A helical minibinder against ribosomal protein eL31

The surface covered by the binder, on large ribosomal subunit protein eL31 of Encephalitozoon cuniculi, comprised an acidic, polar stretch near the N terminus, a strand and loop presenting a leucine among charged residues, and the C-terminal tip. All structures and binding outcomes were computed, and none was measured.

Target sequence: MWSKIEENQTVEMTVNLRRICSRLPWTKKASKVVRMLKREIQKHFREEIGVVVTNDLNNFLYSRGIKKIPNKVRVRVTKETSLKNAEENVLKTDLVVVGSFKNLKEVIVDQ

Starting design, 71 residues: DRAIRREFRRFMRKVRRNFRSFMRAVREILRLADEDSPGEARELIRAHFRVFMRLVRRDFERFIERVLAQQ

Modelled complex:
Amino acid sequence: MWSKIEENQTVEMTVNLRRICSRLPWTKKASKVVRMLKREIQKHFREEIGVVVTNDLNNFLYSRGIKKIPNKVRVRVTKETSLKNAEENVLKTDLVVVGSFKNLKEVIVDQ
Amino acid sequence: DRAIRREFRRFMRKVRRNFRSFMRAVREILRLADEDSPGEARELIRAHFRVFMRLVRRDFERFIERVLAQQ
Repeated sequence: MWSKIEENQTVEMTVNLRRICSRLPWTKKASKVVRMLKREIQKHFREEIGVVVTNDLNNFLYSRGIKKIPNKVRVRVTKETSLKNAEENVLKTDLVVVGSFKNLKEVIVDQ
Repeated sequence: DRAIRREFRRFMRKVRRNFRSFMRAVREILRLADEDSPGEARELIRAHFRVFMRLVRRDFERFIERVLAQQ
């Protein structure tokens, strides 16, 4: 399913990490999970701009070491202007801590 | 008339969102500014302001288009 994200708009969504990493050997899943997440976010919004993963999200993705990745993650994605180059946008992606992924839908948080 | 006001509120919501983002950029640029390069910070802030104004113009044109489409 494709969603459009406008400049400076924030969208909250759940990413199935098991699904997007399913074709990777188990020995490489943790090392490539960030790249696969970035690619999934670009594909989801049909944007070719860079994805910036925050420290909190990065730490969560590696929280189980190099051999095990979380099955799912809830993220908050904002299409914002690059600080150093105002003509470029980035998809800033931050961790949303949730107790359960049940019935969590994509929502626009900051319109 | 009611539709026009609704579309204008939609437009203003986008302006406010984009202005907040511009102000966040300004604050961060100033926080990171080196005392030795005040001209660099000034030019970067001006660049972000130009982007903000471009978005305002675009969103205003979209407002006009949406209002005219309802006739």

Each mutant of the binder was built on, and compared with, the best design so far, termed the reference.

R20Y+L44V altered an arginine salt-bridged to target D110 and a leucine resting against target K84. Its predicted effect on binding was unfavorable, and it was discarded. Y20 found no steady partner and the shorter V44 only grazed target L83, so lost charge pairing or lost packing may have been responsible.

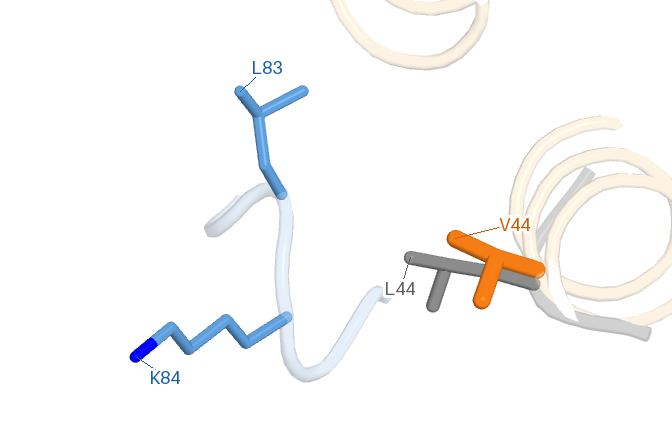
L44V beside target L83 and K84, with the old side chain gray, the new one orange and target residues blue. Each close-up shows one of several predicted models, with close polar atoms joined by dashes; the discussion ignores those that don't recur across predictions.

I29L+R54K exchanged residues that contacted target L83 and formed a salt bridge with target E87, respectively. Modelled affinity hardly moved, and the reference stood. L29 preserved the packing, whereas K54 barely reached target E87. New polar contacts with target Q111 and K84 may have compensated.

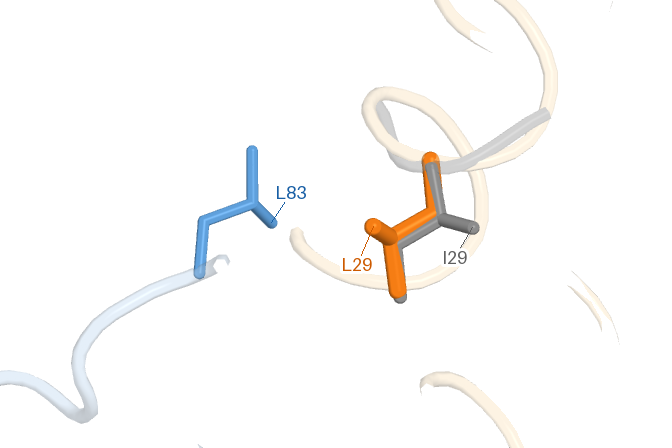
I29L beside target L83.

K14R+A47V+R58N changed the salt-bridge partners of target E6 and E7, at positions 14 and 58, and an alanine that grazed target A86. It was predicted to weaken binding greatly and was dropped. The binder could not be placed reliably, leaving no contacts to interpret, although removing a positive charge beside target E7 was a plausible cause.

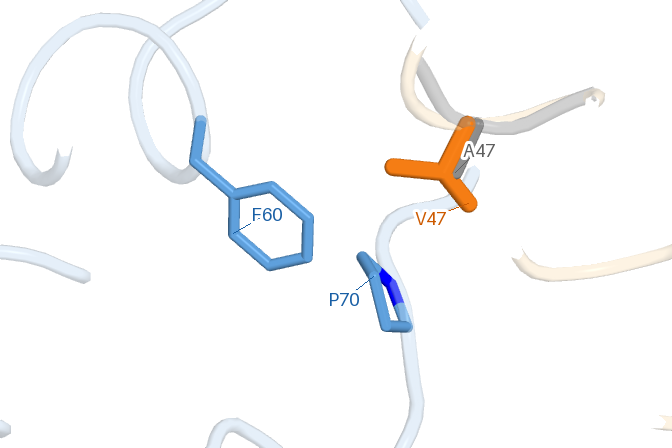
A47V with target F60 and P70, the old binder superimposed on the new pose.

F11Y+D34G involved positions in helix 1 and the binder's loop, neither in steady contact with the target. The pair appeared neutral for predicted binding and was not kept. The new residues made no steady contact either, which probably explained the tolerance.

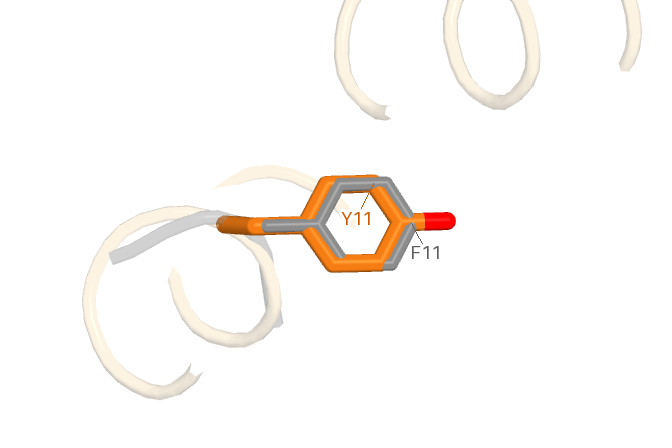
F11Y, with no target residue near enough to draw.

R17S+H48W replaced two well-connected residues. R17 paired with target E6, hydrogen-bonded to the target's E7 backbone and lay against its N8 and Q9, while H48 nestled among target T81, L83 and A86 and bonded to the L83 backbone. Computed binding fell far below the reference, which was retained. No reliable binding mode emerged, perhaps because serine lacked arginine's reach and charge, or because tryptophan was too bulky.

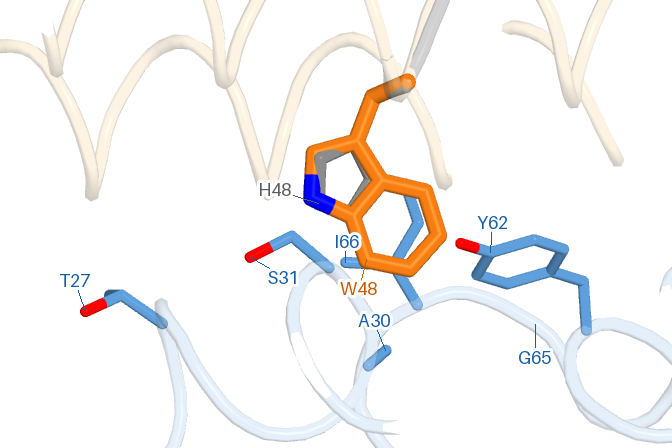
H48W with target T27, A30, S31, Y62, G65 and I66, the old binder superimposed on the new pose.

S21A+A25K+L32V changed a serine hydrogen-bonded to target N8 and two residues that brushed target L83. The prediction was favorable, and this mutant became the reference. A21 still lay against target N8, and V32 lost contact. From helix 1, K25 formed a salt bridge with target E80, packed against target T81 and bonded to its backbone, while H48 gained hydrogen bonds to target T81 and S82. The long, cationic lysine offered the likeliest explanation, although it was not tested alone.

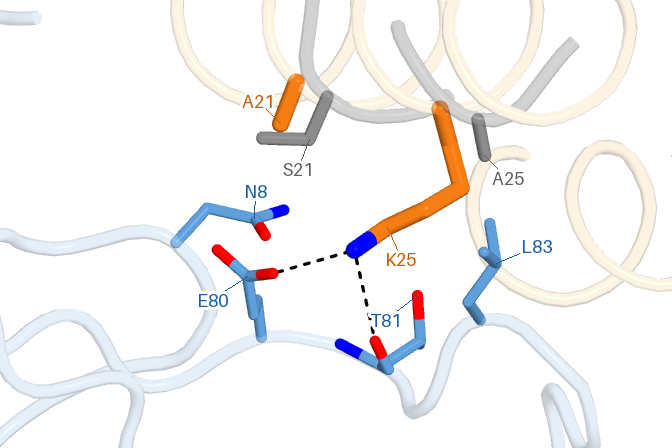
A25K and S21A with target N8, E80, T81 and L83.

A33L+R46M altered loop and helix 2 positions without steady target contacts. Predicted affinity stayed about level, and neither mutation was retained. Both side chains remained off the interface, and small contact shifts elsewhere apparently mattered little.

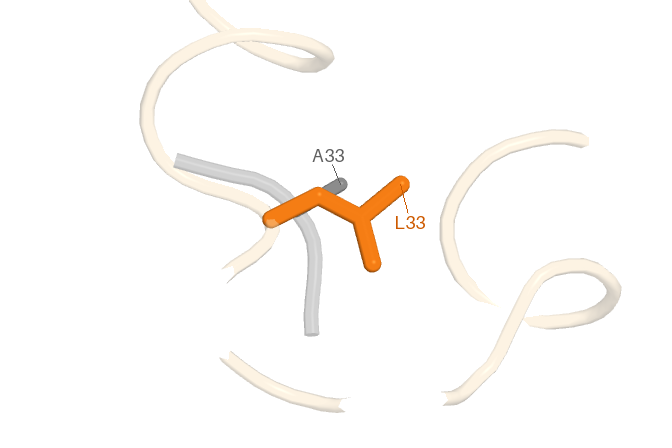
A33L, with no target residue near enough to draw.

V32L+V51A restored leucine at a noncontacting loop position and shortened a helix 2 valine that lay against target A86. Binding was predicted to remain essentially unchanged, so the reference stood. L32 only skimmed target L83, as A51 did target T81 and A86, suggesting that the valine's packing was dispensable. The salt bridge from K14 to target E6 also disappeared.

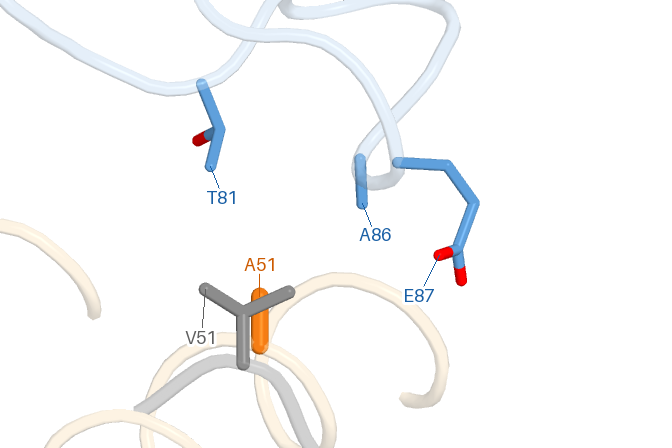
V51A with target T81, A86 and E87.

N18H+V51A combined that same truncation with replacement of a helix 1 asparagine hydrogen-bonded to target N8. Together they appeared to favor modelled binding slightly, and both were carried forward. H18 kept the hydrogen bond and added packing against target E7, while A51 again made only glancing contact. The ring's broader surface may have supplied the small gain.

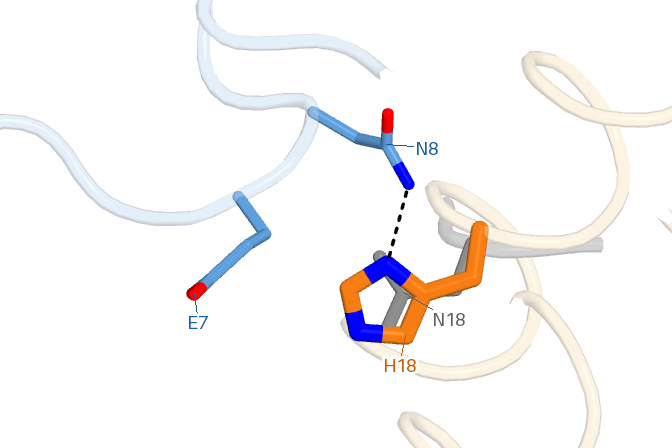
N18H with target E7 and N8.

H18N+R42M removed that ring from target E7 and N8 and changed a noncontacting helix 2 arginine. Computed binding was level with the reference, which was kept. N18 bonded to target N8 without packing against E7, R20 lost target D110, and R24 met target Q111. Any advantage of histidine therefore seemed marginal.

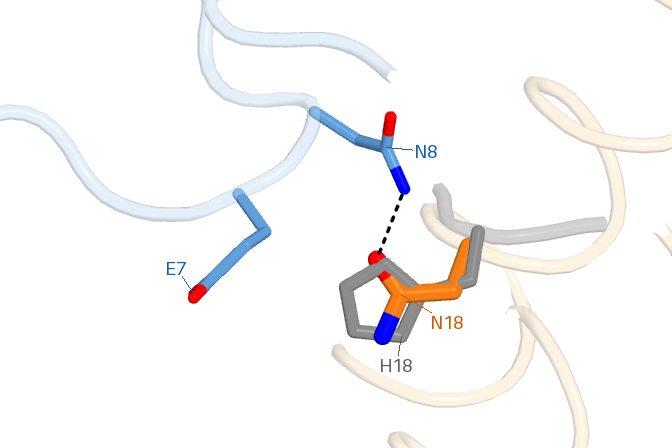
H18N with target E7 and N8.

V32L+R46M revisited two positions lacking steady contacts. The predicted effect was neutral, and the pair was set aside. L32 barely reached target L83 and M46 had no partner, consistent with peripheral roles. R20 again lost its salt bridge without evident cost.

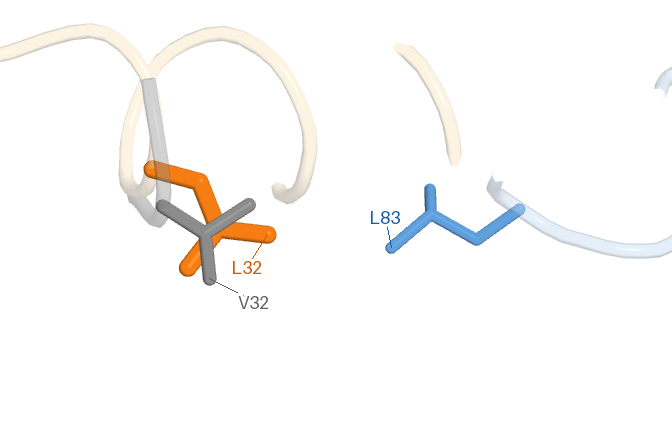
V32L beside target L83.

A21S+L44W changed residues lying against target N8 and K84, respectively. Modelled affinity moved downward, and the mutant was rejected. S21 regained its hydrogen bond to target N8 and W44 covered target L83 and K84, so these contacts did not explain the decline. Tryptophan's bulk, the cost of desolvating serine, or the approach of binder E28 to the like-charged target E80 may have contributed.

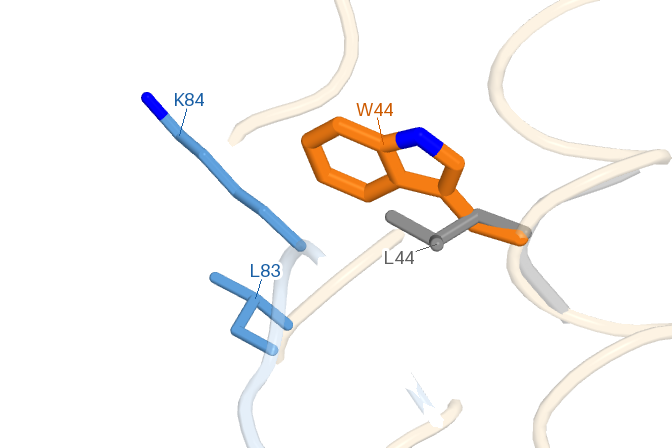
L44W with target L83 and K84.

F11Y+A41K altered one position in each helix, neither steadily touching the target. It was predicted to strengthen binding slightly and became the reference. Neither new residue made steady contact, but R24 gained hydrogen bonding and packing with target Q111, as R20 released target D110 and E28 approached target E80. Any benefit was presumably indirect and could not be assigned to either mutation.

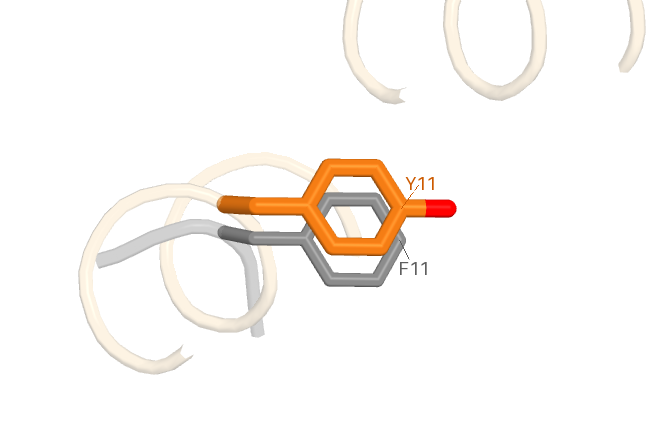
F11Y, with no target residue close enough to be shown.

E35P+A51V changed a noncontacting loop residue and the alanine that skimmed target T81 and A86. The combination appeared binding-neutral in the prediction and was not adopted. V51 packed against both residues, and R20 recovered target D110 while R24 lost target Q111. These arrangements seemed roughly interchangeable.

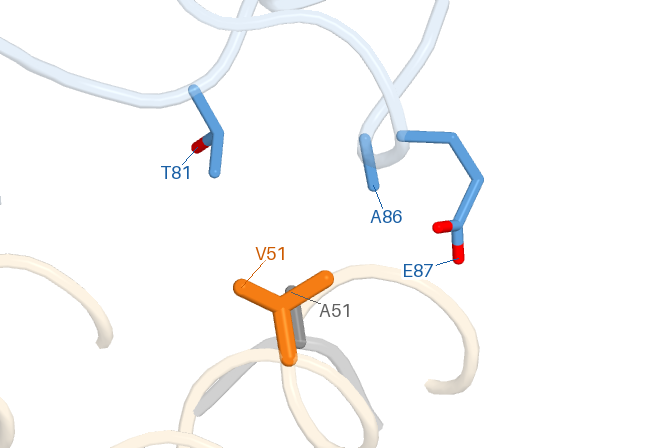
A51V with target T81, A86 and E87.

R17Y+R24L+R58Y replaced the arginines engaging target E6 through Q9, Q111 and E7, respectively. Predicted binding dropped far below the reference, which remained in place. Y17 shifted to target Q111, L24 and Y58 had no steady partners, and R54 now paired with target E7. Loss of positive charge facing the acidic stretch probably disrupted the interface, although the individual contributions were unresolved.

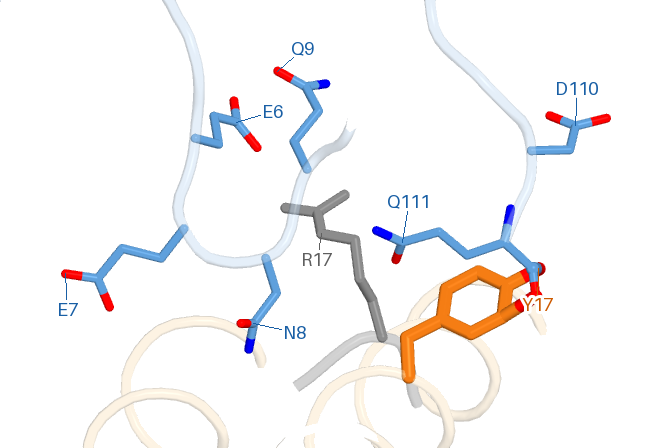
R17Y with target E6, E7, N8, Q9, D110 and Q111.

The best design overall carried F11Y+N18H+S21A+A25K+L32V+A41K+V51A. It was predicted to bind far better than the starting design, with moderate confidence in the modelled interface.

Final sequence: DRAIRREFRRYMRKVRRHFRAFMRKVREILRVADEDSPGEKRELIRAHFRAFMRLVRRDFERFIERVLAQQ

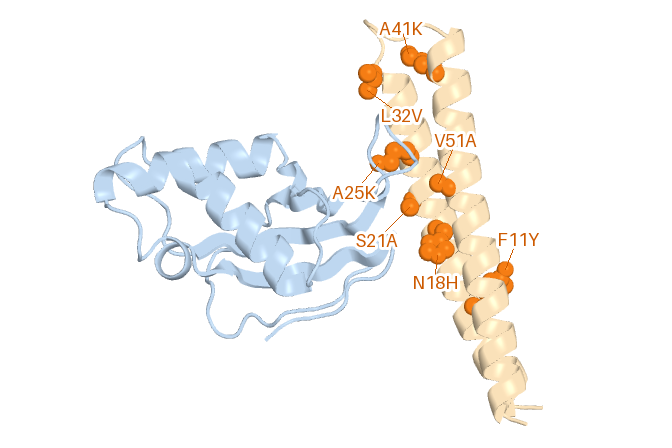
The final complex, with the target pale blue, the binder pale orange and side chains differing from the start as orange spheres.

Overall, the predictions favored long, positively charged binder residues opposite the target's glutamates: R17 against E6, R58 against E7 and K25 against E80, with the lysine also bonding to the target backbone. In the favored designs, binder H48 combined packing and hydrogen bonding along target T81 to A86, L44 lay against target K84, and a small A21 and a hydrogen-bonding residue at position 18 met target N8. Binder positions 29, 32 and 51 tolerated modest aliphatic exchanges, and the salt bridge to target D110 appeared optional. The changes to avoid, each inferred from combined mutations, were neutralizing binder R17 or R58, placing tryptophan at position 48, and replacing L44 with either the shorter valine or the bulkier tryptophan.